Mutations in an antibody Fv against a receiver domain protein

The target is Cyclic-phosphate processing Receiver domain-containing protein: MIMGYQLFLDDIRYPSKYYSTEMVLCRSYDEAVKYVEEHGIPEFISFDHDLGDTSDNEKTGYSFAKFLIDYMIDNGISTEFKYNIHSSNPVGADNIDSYLKAGFKYLRENM

The starting Fv, numbered sequentially along each chain, is: VH: QVQLQESGPGLVKPSETLSLTCTVSGSLKRVARLHWVRQPPGKGLEGLGVIMLFGETYYNSALMSRVTISKDNSKSQVSLKMSSLTAADTAVYYCAREKSGNRIAVWGQGTTVTVSS VL: DIQMTQSPSSLSASLGDRVTISCSASQGISGDLNWYQQKPDGTVKLLIYYASRLQSGVPSRFSGSGSGTDYTLTISSLQPEDIATYYCQQSENDLVTFGGGTKLEIK

The two are predicted to dock like this:
């Protein structure tokens, strides 16, 4: 049985304020990465950019977008997931969107 | 399965430029991140740099002025060039594939490079 | 670059012993810590990733733990085939760095 799921990445907010469907909530980059490695690519992802990481090597929603494309390449997955970006950081949102579009274009052309 | 094979000269002279090639079986297009790592005789592993999906590179700060990593998807090859060689650059050189989840799960067999006059 | 410090640099133990190897990072790495085994012939094999996850095909006597800057690799019952050098490696940023290695010998 293949179960699709929807993922909400945000360090503070809850998916119920944005979506009526049940979603998997990940509070950090590390949680989201681990969840995808265990359960595969979700059918829908809602990204925040700023995840509250204060480390010298800050992990963001953009970091997760890069991880997702890498994961799809490594596993030969060409099926694009749908996504939204619920971030109030417009530069971060643009970076996520541009990277995913470039990544999906790469997958279509090379997979 | 993706497999990696390093190739290059076994012996080079000081001050010359090292050129190594990592040939990726299957397709380099299926490899998101690829690393070069070396190991001098009797010493530990030292990361030299990484090339990313879209060609961006990051290098070991102690070596970054001398190291260039590039890739050619059509030939399924990743190259390492290292200039201004000294005896300290004598090592086994590995190419290695990082799998998603930040782990280097696939390693080549390594190729020995000796820098000697 | 994040520096990784491993201890001990070498270790002798008897078959069946519990072996522990330590690794310390120069800054917090959020559990992005991997362990590798290098056999005497030079072959390198991933054992543990994300500090505690066992790579497929690795015997369950290997385990990892730790957080922040301090991590450990444990072999619960040393076997003859575990003669190797063990390396920790951080993946917190794009450039990976390795510990200095721990050479494990059997008495």
């Amino acid at each position: 049985m293949i179960m699709g799921y929807q993922l909400f990445l945000d360090d503070i907010r809850y998916p119920s304020k944005y979506y009526s469907t049940e979603m998997v909530l990940c509070r950090s980059y590390d949680e989201a990465v681990k969840y995808v490695e265990e359960h595969g690519i979700p059918e829908f992802i809602s990204f925040d950019h700023d995840l509250g990481d204060t480390s010298d090597n800050e992990k963001t929603g953009y970091s997760f977008a890069k991880f997702l494309i890498d994961y799809m390449i490594d596993n030969g997955i060409s099926t694009e997931f749908k996504y939204n970006i619920h971030s109030s950081n417009p530069v971060g949102a643009d970076n996520i969107d541009s990277y995913l579009k470039a990544g999906f274009k790469y997958l279509r052309e090379n997979m | 399965q993706v497999q990696l094979q390093e190739s290059g000269p076994g012996l080079v002279k000081p001050s010359e430029t090292l050129s190594l090639t990592c040939t990726v079986s299957g397709s380099l297009k299926r490899v998101a991140r690829l690393h070069w790592v070396r190991q001098p005789p009797g010493k530990g592993l030292e990361g030299l740099g990484v090339i990313m999906l879209f060609g961006e590179t990051y290098y070991n700060s102690a070596l970054m002025s001398r190291v260039t990593i590039s890739k050619d998807n059509s030939k399924s090859q990743v190259s390492l060039k290292m200039s201004s060689l000294t005896a300290a650059d004598t090592a086994v050189y590995y190419c290695a594939r990082e799998k998603s989840g930040n782990r280097i799960a696939v390693w080549g067999q390594g190729t020995t490079v000796t820098v000697s006059s | 670059d994040i520096q990784m410090t491993q201890s001990p640099s070498s270790l002798s133990a008897s078959l069946g012993d519990r072996v522990t190897i330590s690794c310390s990072a120069s800054q917090g790495i959020s559990g992005d810590l991997n362990w590798y085994q290098q056999k005497p012939d030079g072959t390198v094999k991933l054992l543990i990733y994300y500090a505690s996850r066992l790579q497929s095909g690795v015997p369950s006597r290997f385990s990892g733990s730790g957080s922040g800057t301090d991590y450990t690799l444990t072999i619960s019952s040393l076997q003859p085939e575990d003669i190797a050098t063990y390396y920790c490696q951080q993946s917190e940023n794009d450039l990976v760095t390795f510990g200095g290695g721990t050479k494990l010998e059997i008495k």

All structures and binding changes here are computed, not measured.

The first mutant combines heavy-chain p.Lys29Asn and p.Arg30Trp with light-chain p.Asn93Tyr, and its predicted binding is severely impaired. In the starting design, Lys29 hydrogen-bonds to target Asn110 and, through its backbone, Tyr106, while Arg30 rests on target Met111 and Asn93 on target Asn57. The mutant cannot be placed reliably, and no single mutation can be blamed.

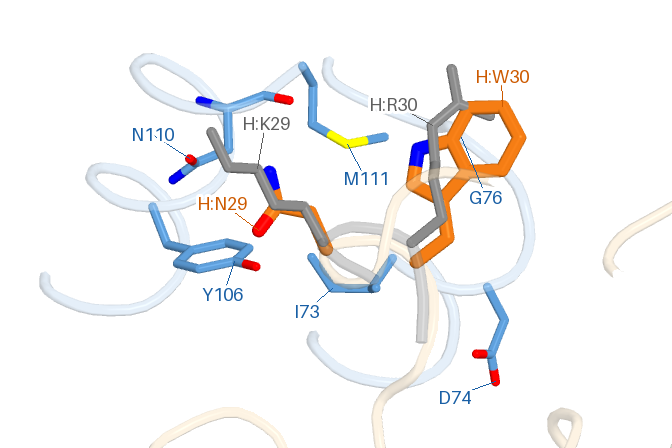
Heavy-chain p.Lys29Asn and p.Arg30Trp are overlaid on the earlier pose near target Tyr106, Asn110 and Met111, with old side chains gray, new ones orange and target residues blue. Only one of the repeated predictions is pictured each time, with dashes for its possible hydrogen bonds; the description keeps to bonds found in a majority of the models.

With heavy-chain p.Arg30Leu and p.Gly101Met and light-chain p.Arg53His in place, modelled binding is far weaker than at the start. The binding mode becomes uncertain. Losing Arg53's salt bridge to target Glu37 may contribute, but Gly101's backbone bond to that glutamate and Arg30's packing are also at stake.

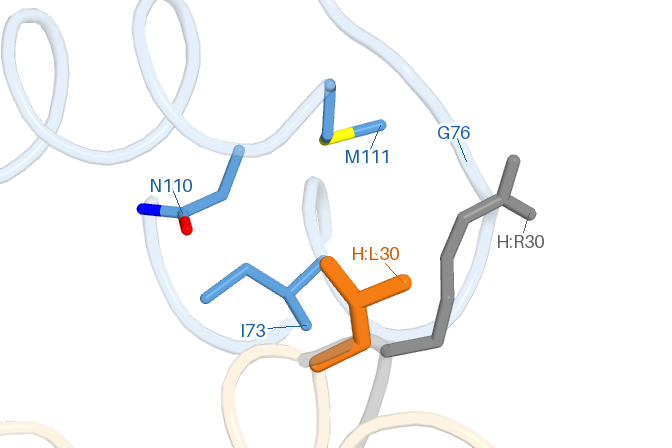
Heavy-chain p.Arg30Leu is shown with target Ile73, Gly76, Asn110 and Met111.

Per the model, heavy-chain p.Phe54Trp probably boosts affinity, and it becomes the running best. In CDR-H2, phenylalanine lies against target Tyr99, Ala102 and Tyr106, whereas tryptophan keeps only Ala102, so local contacts do not explain the gain. It may come from a shift elsewhere: heavy-chain Arg30 and Lys99 now reach target Asp74, and heavy-chain Ser100 meets target Asp70.

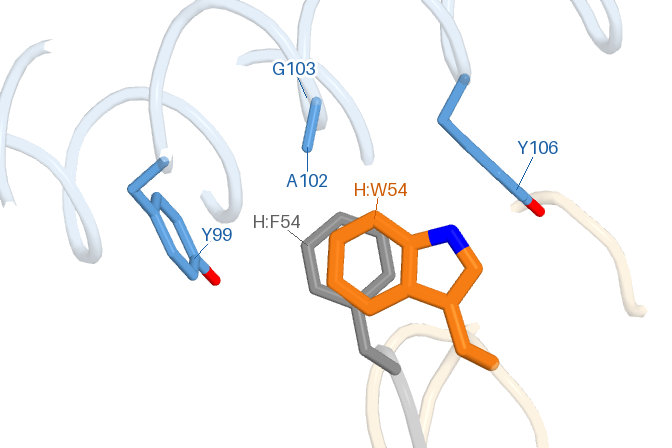
Heavy-chain p.Phe54Trp is shown with target Tyr99, Ala102, Gly103 and Tyr106.

The light-chain p.Glu92Asp mutant has impaired predicted binding. In CDR-L3, Glu92 has no stable partner, while aspartate hydrogen-bonds to target Asn57. However, hydrogen bonds elsewhere to target Ile73, Lys59 and Asp30 disappear, which may outweigh the new one.

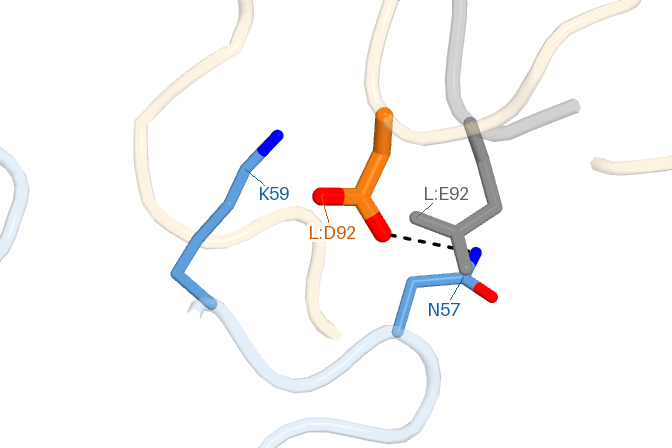
Light-chain p.Glu92Asp is shown with target Asn57 and Lys59.

With heavy-chain p.Arg33Leu, the Fv is expected to engage the target far worse than the running best does. This CDR-H1 arginine forms a salt bridge with target Asp70, which leucine cannot replace. No reliable pose emerges, suggesting that the charge pair anchors the complex.

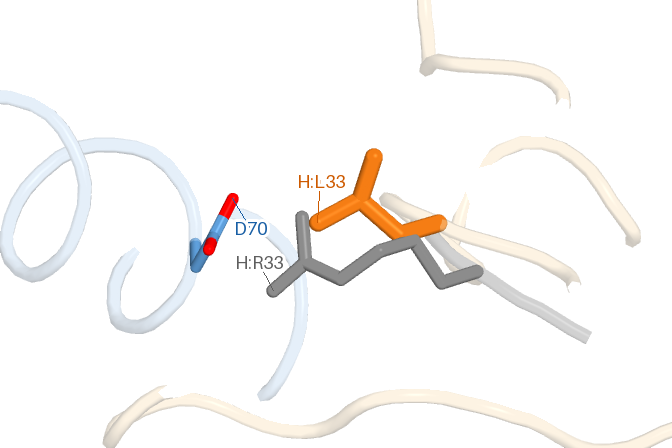
Heavy-chain p.Arg33Leu is shown with target Asp70.

The model suggests that heavy-chain p.Arg30Lys lowers affinity. Lysine still lies against target Met111 but loses arginine's hydrogen bonds to the target backbone at Ile73 and Asp74. Charge alone seems insufficient, perhaps because the broad guanidinium group is better at spanning neighboring carbonyls.

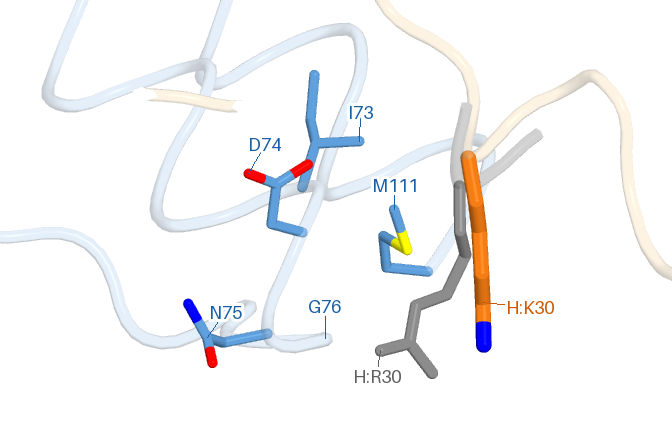
Heavy-chain p.Arg30Lys is shown with target Ile73, Asp74 and Met111.

For light-chain p.Asp32Asn, computed binding is greatly impaired. The CDR-L1 aspartate pairs with target Lys59, whereas the similarly sized but neutral asparagine finds no lasting contact, which points to the charge. Heavy-chain Arg30 also loses its bonds to the target backbone.

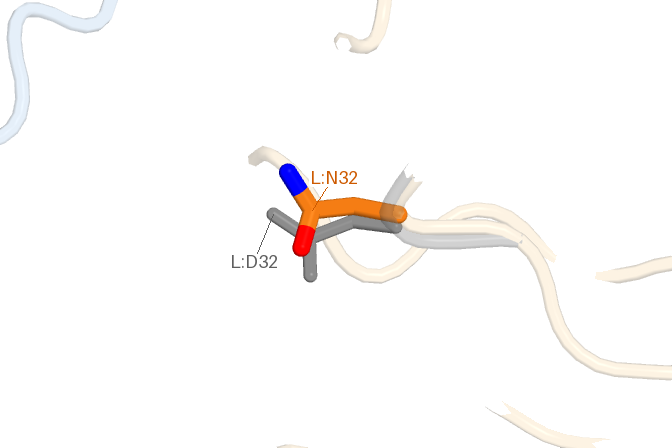
Light-chain p.Asp32Asn is shown with the old binder laid onto the new pose and no target residue close enough to draw.

With heavy-chain p.Arg33Lys and light-chain p.Tyr49Trp and p.Arg53Ser together, predicted engagement is worse than for the running best. Lys33 only grazes target Asp70, and Ser53 gives up salt bridges to target Asp30 and Glu37. At framework position 49, tryptophan trades a hydrogen bond to target Glu37 for packing there and on Val33. Heavy-chain Arg103 picks up Glu37, apparently without making good the losses, though the mutations' effects cannot be separated.

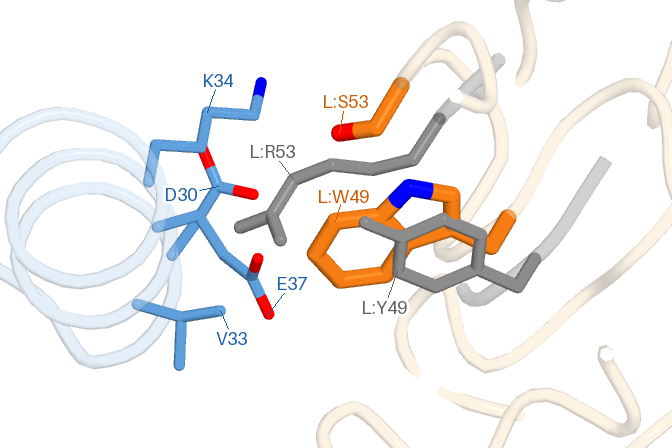
Light-chain p.Tyr49Trp and p.Arg53Ser are shown with target Asp30, Val33, Lys34 and Glu37.

Combining heavy-chain p.Lys99Met and p.Gly101Leu with light-chain p.Glu92Asp probably raises affinity in the model, and all three join the running best. In CDR-H3, Gly101 hardly reaches target Phe67, while leucine settles against target Tyr29, Val33 and Phe67. Met99 contacts target Asp74 as lysine does, and Asp92, unfavorable alone earlier, has no steady partner. Covering the hydrophobic patch is a plausible explanation, but no mutant isolates it.

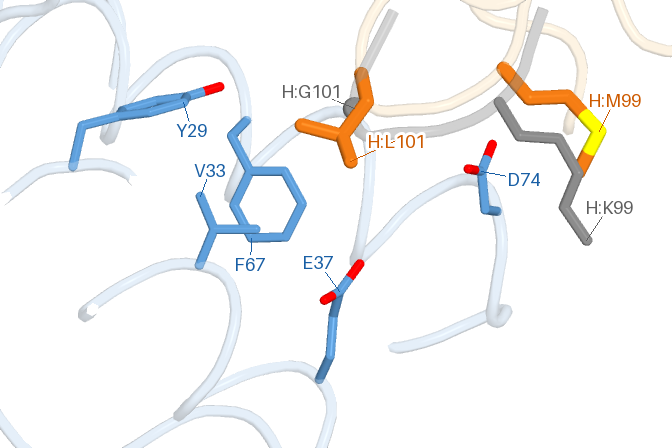
Heavy-chain p.Lys99Met and p.Gly101Leu are shown with target Tyr29, Val33, Phe67 and Asp74.

The heavy-chain p.Ala32Pro mutant is predicted to bind less well. Alanine skims target Asp70 and Ile73. Proline sits more firmly on Ile73, but nearby heavy-chain Arg30 loses its bond to the target Asp74 backbone, possibly because proline constrains CDR-H1.

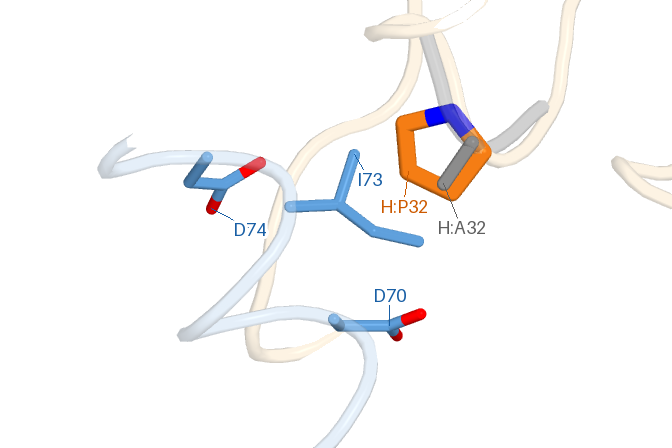
Heavy-chain p.Ala32Pro is shown with target Asp70, Ile73 and Asp74.

With light-chain p.Tyr50Gln in place, modelled engagement falls below that of the running best. This CDR-L2 tyrosine lies against target Tyr29, Asp30 and Lys59 and hydrogen-bonds to Asp30. Glutamine merely brushes Lys59, presumably lacking the ring's reach and broad surface.

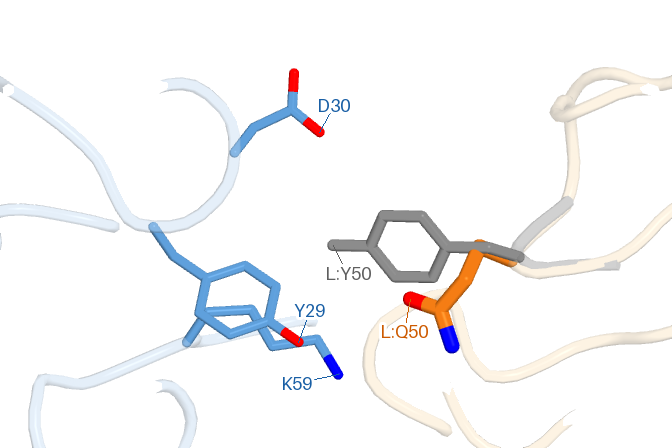
Light-chain p.Tyr50Gln is shown with target Tyr29, Asp30 and Lys59.

Per the model, heavy-chain p.Ser100Arg probably increases affinity, and it is carried forward. Serine already contacts target Phe67 and Asp70 and hydrogen-bonds to Asp74. Arginine keeps that packing and the backbone bond, extends to target Tyr71 and forms a salt bridge with Asp74. A long, positively charged side chain seems well suited to this aromatic and acidic helix face.

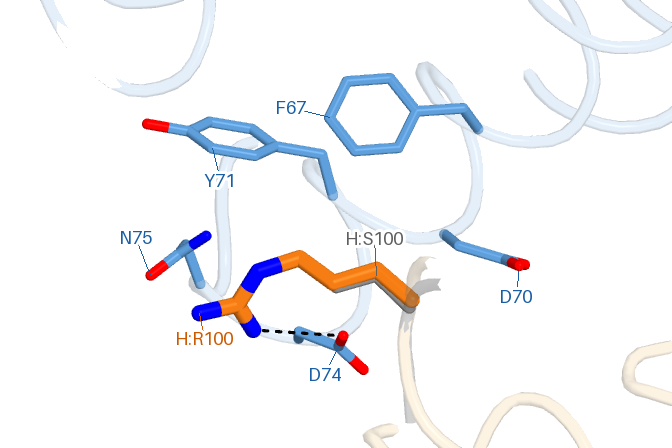
Heavy-chain p.Ser100Arg is shown with target Phe67, Asp70, Tyr71 and Asp74.

For light-chain p.Ser30Ala, predicted binding is essentially unchanged, and serine stays. Its hydrogen bonds to the target backbone at Asn57 and Glu58 and its packing on Lys59 give way to glancing contacts. Bonds to this loop may be worth little more than bonds to water.

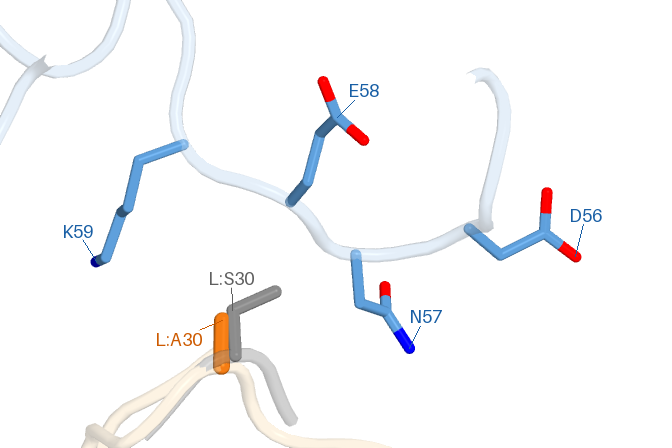
Light-chain p.Ser30Ala is shown with target Asn57, Glu58 and Lys59.

With heavy-chain p.Val31Ile, the Fv is expected to engage the target about as well as the running best, which keeps valine. Both side chains scarcely reach target Ile73, so the extra carbon seems to have little to pack against.

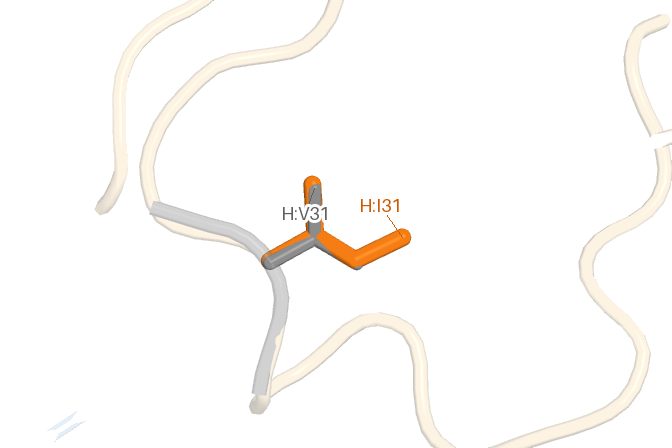
Heavy-chain p.Val31Ile is shown with no target residue close enough to draw.

The model indicates that heavy-chain p.Leu101Ile sharply lowers affinity. Isoleucine keeps target Val33 and Phe67 but loses Tyr29. Salt bridges also rearrange, with light-chain Arg53 moving from target Glu37 to Asp30 and heavy-chain Arg100 taking Glu37. Since the two side chains are isomers, the position of the branch probably matters.

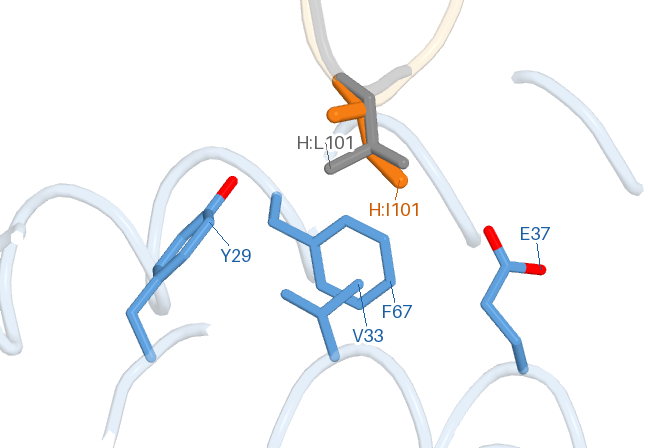
Heavy-chain p.Leu101Ile is shown with target Tyr29, Val33, Glu37 and Phe67.

The heavy-chain p.Arg97Val mutant has severely impaired computed binding. Arg97, at the base of CDR-H3, forms a salt bridge with target Asp74, and with valine the complex has no dependable pose. Heavy-chain Arg100 apparently cannot compensate, despite pairing with the same aspartate in the running best.

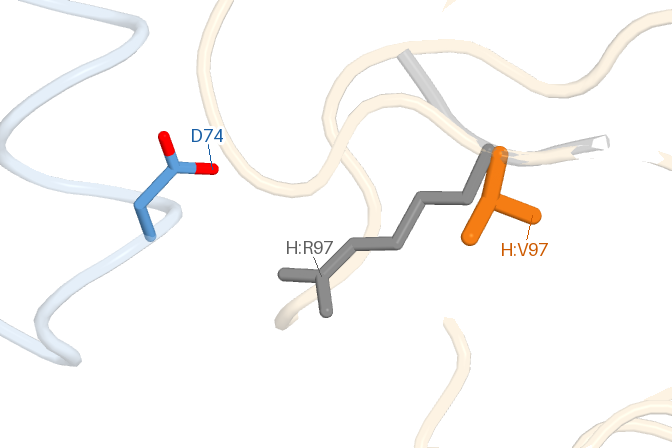
Heavy-chain p.Arg97Val is overlaid on the earlier pose beside target Asp74.

With heavy-chain p.Leu101Trp in place, predicted engagement is far worse than for the running best. Leucine fits against target Tyr29, Val33 and Phe67, and the indole may be too bulky there, although the pose is too uncertain to confirm a clash.

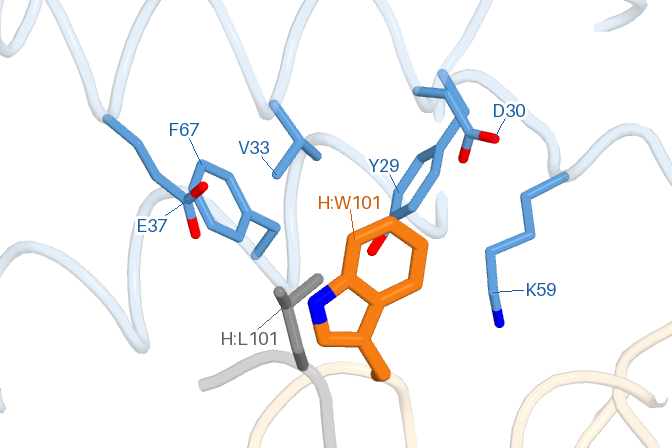
Heavy-chain p.Leu101Trp is shown with target Tyr29, Val33, Glu37 and Phe67.

Per the model, heavy-chain p.Trp54Ile probably reduces affinity greatly. In the running best, tryptophan now covers target Tyr99, Ala102 and Gly103, whereas isoleucine only skirts Tyr106. The small alanine and glycine likely leave a shallow surface that suits a flat ring, with tryptophan offering more area than phenylalanine.

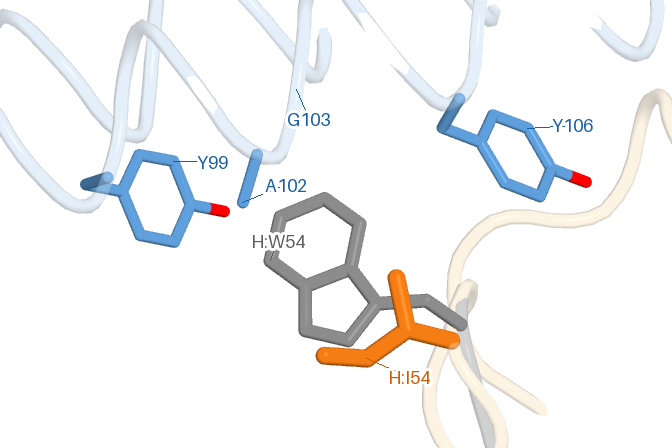
Heavy-chain p.Trp54Ile is shown with target Tyr99, Ala102, Gly103 and Tyr106.

The overall best design carries heavy-chain p.Phe54Trp, p.Lys99Met, p.Ser100Arg and p.Gly101Leu with light-chain p.Glu92Asp, and is predicted to bind far better than the start, with a confidently modelled interface.

Its sequence is: VH: QVQLQESGPGLVKPSETLSLTCTVSGSLKRVARLHWVRQPPGKGLEGLGVIMLWGETYYNSALMSRVTISKDNSKSQVSLKMSSLTAADTAVYYCAREMRLNRIAVWGQGTTVTVSS VL: DIQMTQSPSSLSASLGDRVTISCSASQGISGDLNWYQQKPDGTVKLLIYYASRLQSGVPSRFSGSGSGTDYTLTISSLQPEDIATYYCQQSDNDLVTFGGGTKLEIK

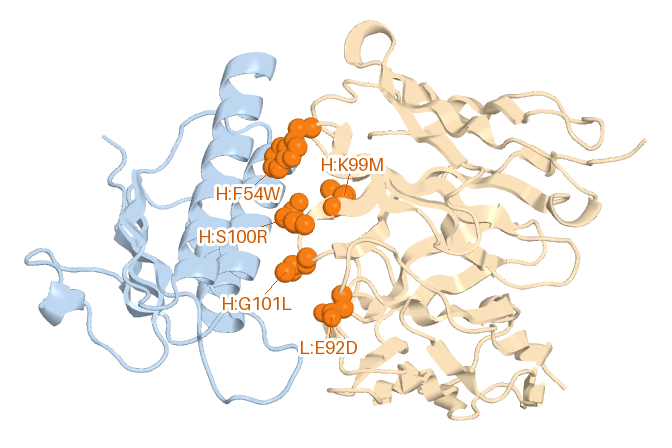
The final complex is shown with the target pale blue, the binder pale orange and the mutated side chains as orange spheres.

The predictions favor a binder that meets target Asp70 and Asp74 with arginines at heavy-chain 33, 97 and 100, and holds the adjoining target backbone with heavy-chain Arg30. They also favor carefully shaped hydrophobic contacts: leucine at heavy-chain 101 against target Tyr29, Val33 and Phe67, and tryptophan at heavy-chain 54 over target Ala102 and Gly103. On the light chain, they prefer an acid at 32 for target Lys59 and tyrosine at 50. Light-chain Arg53 looks worth keeping for target Glu37, though it is only ever changed alongside other residues.

Light-chain 30 and heavy-chain 31 tolerate the conservative changes tried. The predictions argue against neutralizing the salt bridges, substituting lysine at heavy-chain 30, putting proline at heavy-chain 32, removing the rings at heavy-chain 54 or light-chain 50, and placing isoleucine or tryptophan at heavy-chain 101. A new local contact is not enough to expect tighter binding when bonds elsewhere are lost with it.